Target, a YbjN domain-containing protein from Corynebacterium: MPELNAVTYARVKDALASVDVELEDIDFPDVGHARLNNIDTFIAVLDNQSVIVRAEYPLESLEGPWFAACNHFNARLHGVKAVVATSGDTHGLRTESEFPVSAYMSDAQLQESLEIRIDLVLAGMKALQDLGKK

Starting nanobody, numbered sequentially along the chain: EVQLVESGGGVVQPGGSLRLSCAASGSFFRVSNIAWYRQAPGKQRELVALIKPDGGTRSADSVKGRFTISRVNAKDTVYLQMNSLRPEDTALYYCYMEHEVFGVTLVYWGQGTLVTVSS

The site combines strand residues of the target, including Phe42, Ala44 and Ile52, with acidic loops around Asp27, Glu60 and Asp89. All structures and binding outcomes here are computed predictions, not assay measurements.

The first design puts Pro53Met into the binder's CDR2, where the proline rests against target Pro58 and Thr90. It is predicted to underperform the starting nanobody, which remains the current lead. The variant cannot be placed reliably on the target, so it is only a guess that a long, flexible side chain fits poorly here.

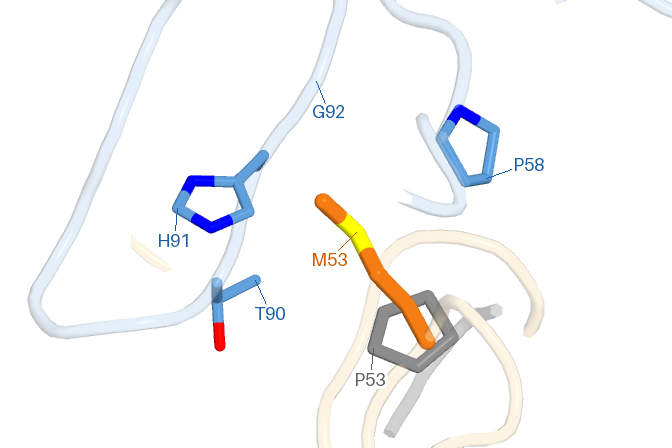
Pro53Met near target Pro58 and Thr90, with the old side chain gray, the new one orange and target residues blue. Only one of the repeated predictions is pictured each time, with dashes for its possible hydrogen bonds; a bond that most other predictions lack is treated as absent in the text.

Next is Arg30Trp/Val104Met. In CDR1, Arg30 hydrogen-bonds to target Asn38 and lies against Arg35 despite their like charges, while Val104 in CDR3 touches target Phe28. Predicted binding decreases, and the pair is dropped. With no dependable complex to inspect, neither change can be singled out.

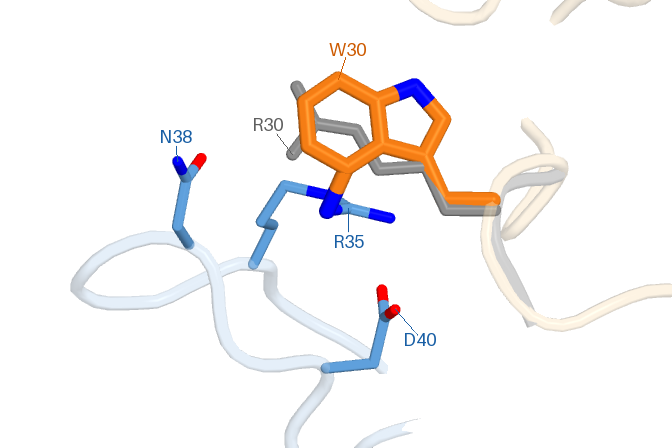
Arg30Trp beside target Arg35, Asn38 and Asp40.

Val104Lys replaces that same valine against target Phe28. This variant shows better predicted binding and becomes the current lead. The lysine keeps the Phe28 contact and adds a hydrogen bond to the backbone of target Asp27. Binder Val101 shifts from target Ile26 to Phe28 and Phe42, and binder Phe102 also reaches Phe28. Lysine probably suits this acidic loop because it offers a hydrocarbon stem for the ring and a positive, hydrogen-bonding tip.

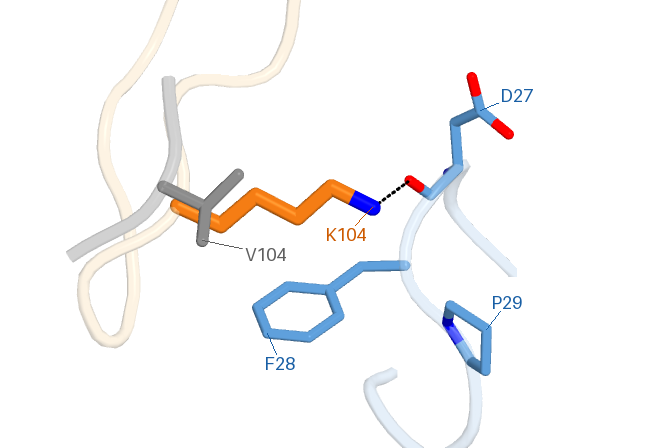
Val104Lys with target Asp27, Phe28 and Pro29.

In Asn33Thr/Tyr108Phe, the outgoing asparagine hydrogen-bonds to target Thr90, and the tyrosine lies on target Asp27 and bonds to its backbone. Introducing the pair lowers predicted affinity, so it is set aside. Thr33 only grazes Thr90, and Phe108, lacking the hydroxyl, just brushes Ile26. Lys104 also loses its backbone bond. The missing hydrogen bonds plausibly outweigh a new salt bridge from binder Arg30 to target Asp40.

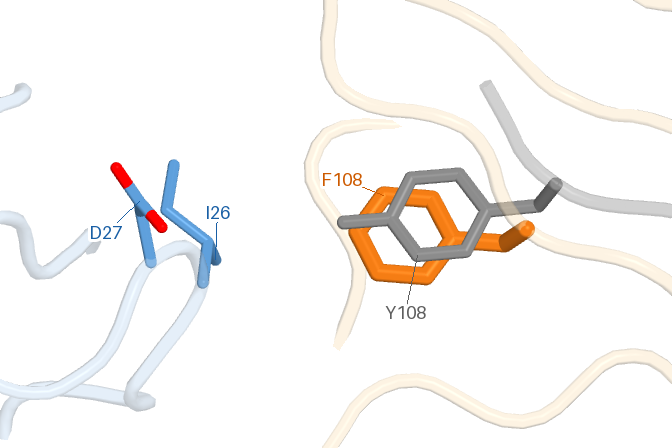
Tyr108Phe next to target Ile26 and Asp27.

Val101Met alters a CDR3 residue that sits against target Phe28 and Phe42. It seems to hurt predicted binding badly and is discarded. No trustworthy pose emerges, but the space by those rings may suit a short, branched side chain better than a long one.

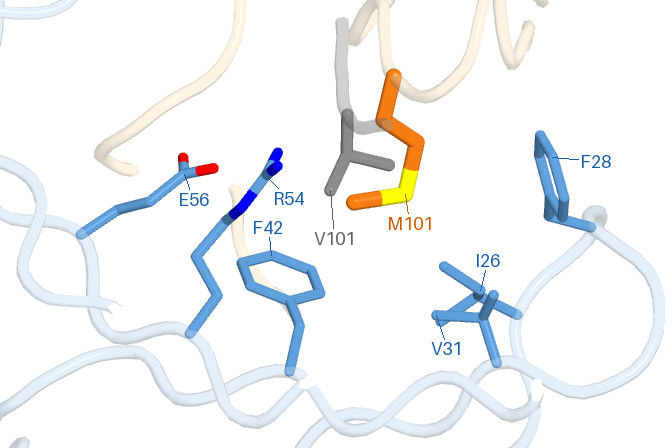
Val101Met among target Ile26, Phe28, Phe42, Arg54 and Glu56.

Val31Tyr/Leu106Phe enlarges binder Val31, which contacts target Asp40 and Phe42, and binder Leu106, which contacts target Ile26 and Phe28. The binder is predicted to fall far short of the current lead. Its position on the target is uncertain, though crowding by either new ring is a reasonable suspicion.

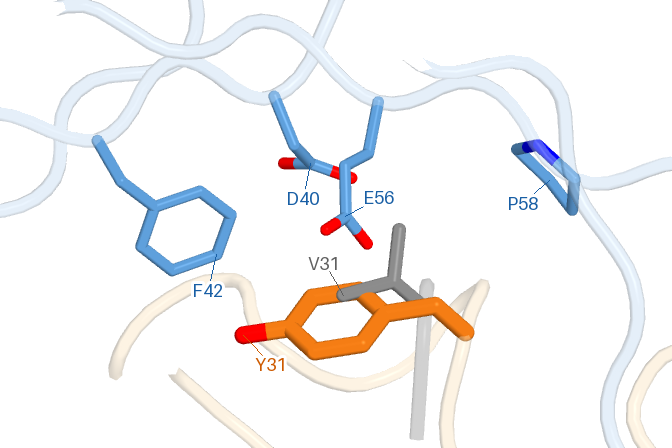
Val31Tyr with target Asp40, Phe42, Glu56 and Pro58.

Pro53Ile/Asp54Ser replaces the proline on target Pro58 and Thr90 along with the aspartate touching target Glu60. Computed binding drops sharply, leaving the current lead in place. The complex is again too uncertain to read. Both replacements of Pro53 have fared poorly, which hints that its rigid ring matters, although Ser54 may contribute here.

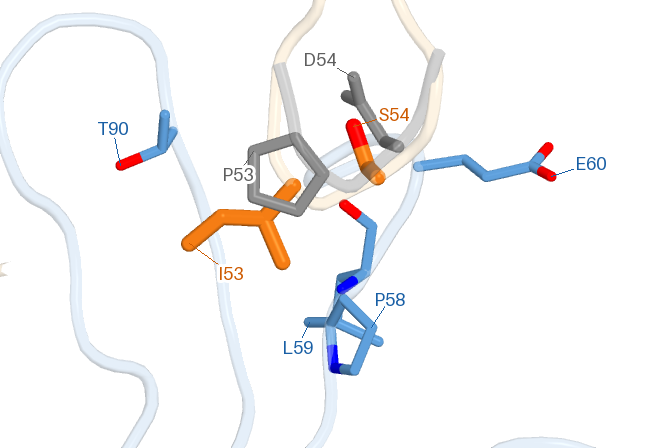
Pro53Ile/Asp54Ser facing target Pro58, Leu59, Glu60 and Thr90.

Then comes Arg30Ala/Phe102Trp. Arg30 lies against target Arg35, and Phe102 nestles among target Phe28, Val31, Phe42, Ala44, Ile52 and Arg54. The variant shows much poorer predicted binding and is not kept. It has no reliable pose. Tryptophan could be too large for that mostly hydrophobic pocket, but losing the arginine could also be responsible.

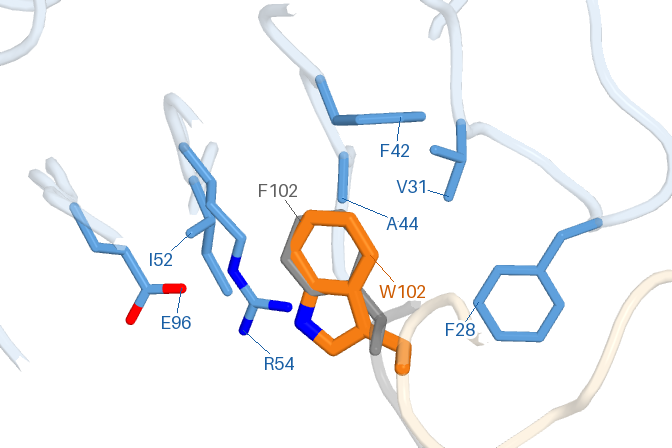
Phe102Trp among target Phe28, Val31, Phe42, Ala44, Ile52 and Arg54.

His99Gly removes a CDR3 side chain that leans on target Phe42 and hydrogen-bonds to Glu56. This lowers the expected affinity, so the histidine stays. Glycine makes no lasting contact, and the bond from binder Asn33 to target Thr90 disappears too. Histidine likely earns its place by serving an aromatic and an acidic neighbor at once.

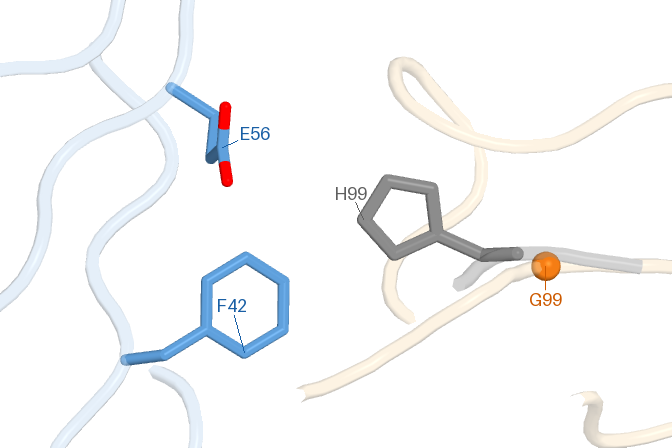
His99Gly near target Phe42 and Glu56.

Asn33Arg/Asp54Leu changes the asparagine bonded to target Thr90 and the aspartate beside target Glu60. The pair seems to help predicted binding, and this design becomes the current lead. Arg33 forms a salt bridge with target Asp89, while Leu54 spreads across Pro58, Leu59 and Glu60. One adds a complementary charge and the other trades a likely repulsion for hydrophobic contact, so either or both could explain the gain.

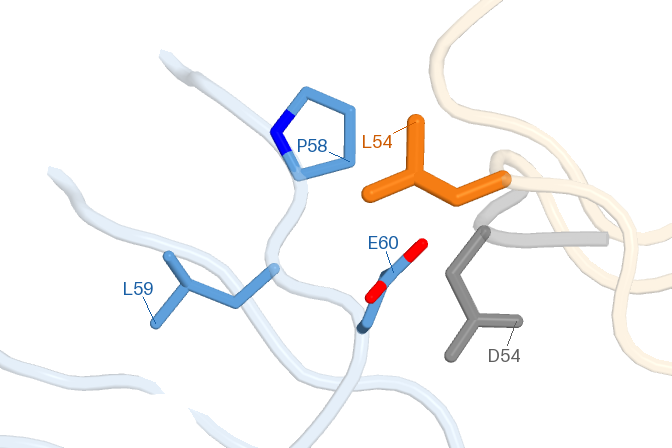
Asp54Leu against target Pro58, Leu59 and Glu60.

Thr105Leu changes a CDR3 residue with no persistent target contact. The binder is predicted to perform much like the current lead, which is retained. Leucine does not engage the target either, consistent with the flat result.

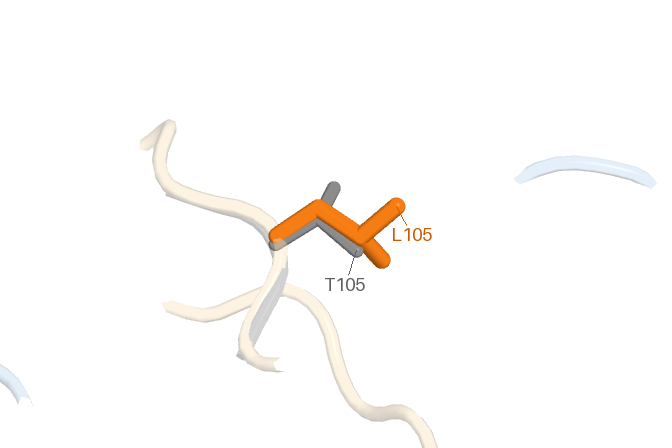
Thr105Leu, with no target residue close enough to draw.

Gly56Ser adds a side chain at a CDR2 position that has no regular partner on the target. Computed binding is essentially unchanged, and the glycine stays. Serine does hydrogen-bond to target Glu60, but such a bond may gain little over the bonds both groups can make with water.

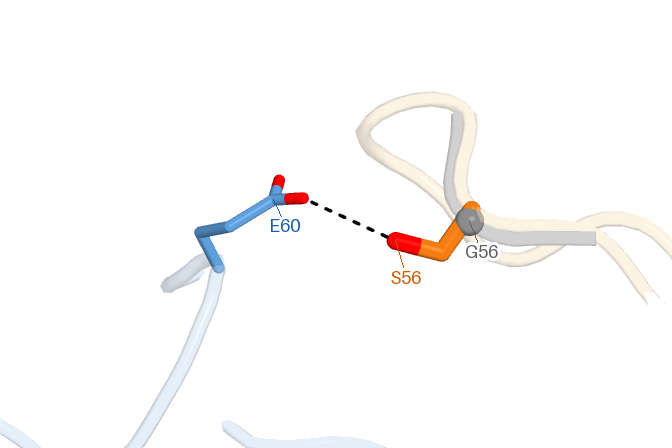
Gly56Ser beside target Glu60.

Ile34Met/Thr105Leu combines a CDR1 change with the earlier CDR3 one, at positions that both lack steady target contact. The variant shows better predicted binding and takes over as the current lead. Neither new residue engages the target, so contacts do not explain this. Since Thr105Leu alone was neutral, the gain points to Met34 or the combination, perhaps through how the loops are supported.

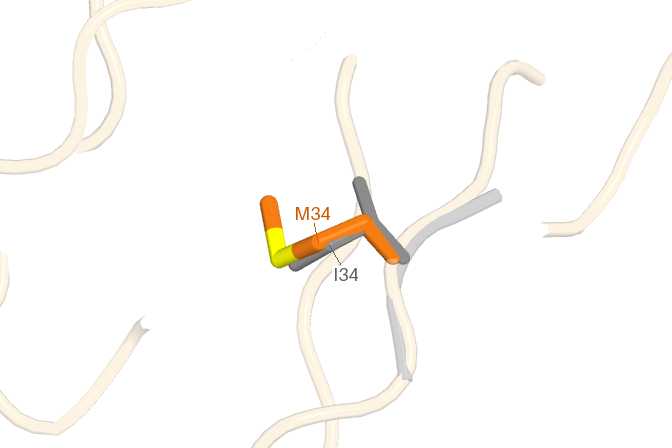
Ile34Met, with no target residue near enough to show.

Now consider Arg33Asn/Lys52Leu. In the current lead, Arg33 bridges to target Asp89 and hydrogen-bonds to Thr90 and the Ser87 backbone, while Lys52 rests on Asp89. Introducing these changes greatly lowers predicted affinity, and they are rejected. Asn33 keeps only the Thr90 bond, and Leu52 still touches Asp89. Stripping both positive charges from beside that aspartate is the likely cause, though their shares cannot be separated.

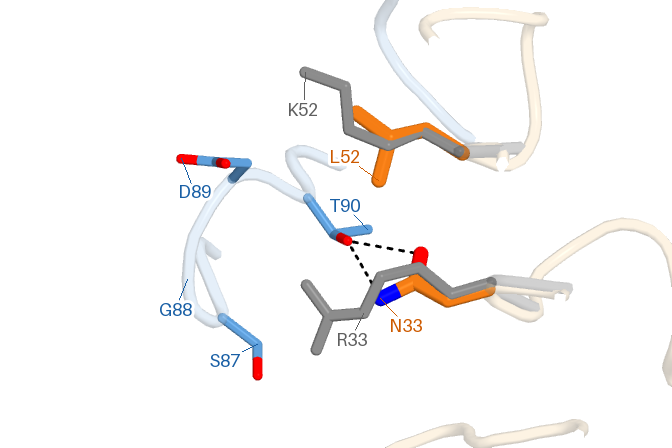
Arg33Asn/Lys52Leu by target Ser87, Gly88, Asp89 and Thr90.

Arg33Thr/Tyr108Glu replaces the same arginine at target Ser87, Asp89 and Thr90, plus the tyrosine bonded to the backbone of target Asp27. This seems very damaging to predicted binding, so the current lead stands. Thr33 scarcely reaches Thr90, Glu108 holds no contact, and Lys104 lets go of target Asp27 and Phe28. Both acidic loops lose partners, and the glutamate may also be repelled by Asp27.

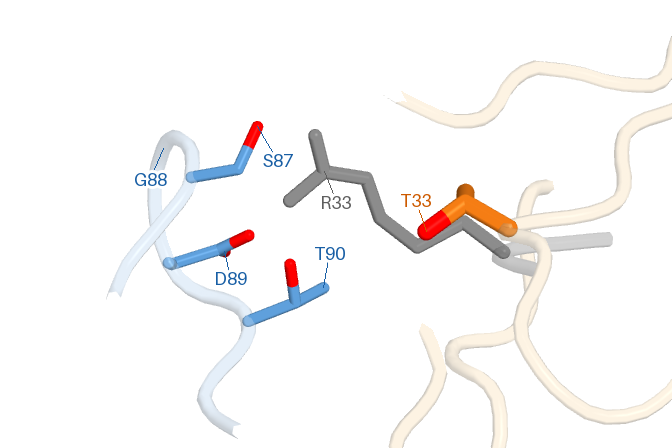
Arg33Thr near target Ser87, Gly88, Asp89 and Thr90.

The best design overall carries Asn33Arg/Ile34Met/Asp54Leu/Val104Lys/Thr105Leu. It is predicted to bind far better than the starting nanobody, with a confidently modelled interface.

Final sequence: EVQLVESGGGVVQPGGSLRLSCAASGSFFRVSRMAWYRQAPGKQRELVALIKPLGGTRSADSVKGRFTISRVNAKDTVYLQMNSLRPEDTALYYCYMEHEVFGKLLVYWGQGTLVTVSS

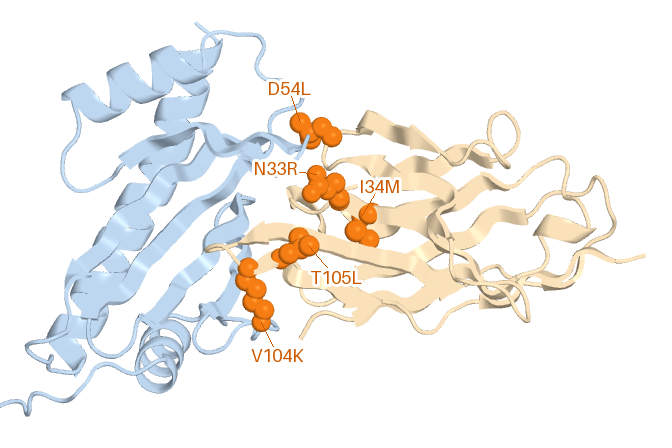
The final complex, with the target pale blue, the binder pale orange and side chains that differ from the start as orange spheres.

For this target, the predictions favor a closely fitted hydrophobic center. Binder Phe102 fills the pocket by target Ala44 and Ile52, Val101 sits on target Phe42, and binder Phe28 and Leu106 cover target Ile26. His99 supplies a hydrogen bond to target Glu56, and Pro53 and Leu54 provide nonpolar contact around target Pro58.

At the acidic loops, they favor positive or hydrogen-bonding side chains: binder Arg33 and Lys52 by target Asp89, and Lys104 and Tyr108 at the backbone of target Asp27. Met34 with Leu105 is worth keeping, although its benefit is unexplained.

The predictions argue against lengthening Val101, replacing Pro53 or cutting His99 back to glycine. On evidence from paired changes only, they also discourage larger aromatics at binder positions 30, 31, 102 and 106, losing the Tyr108 hydroxyl, and removing positive charge near target Asp89.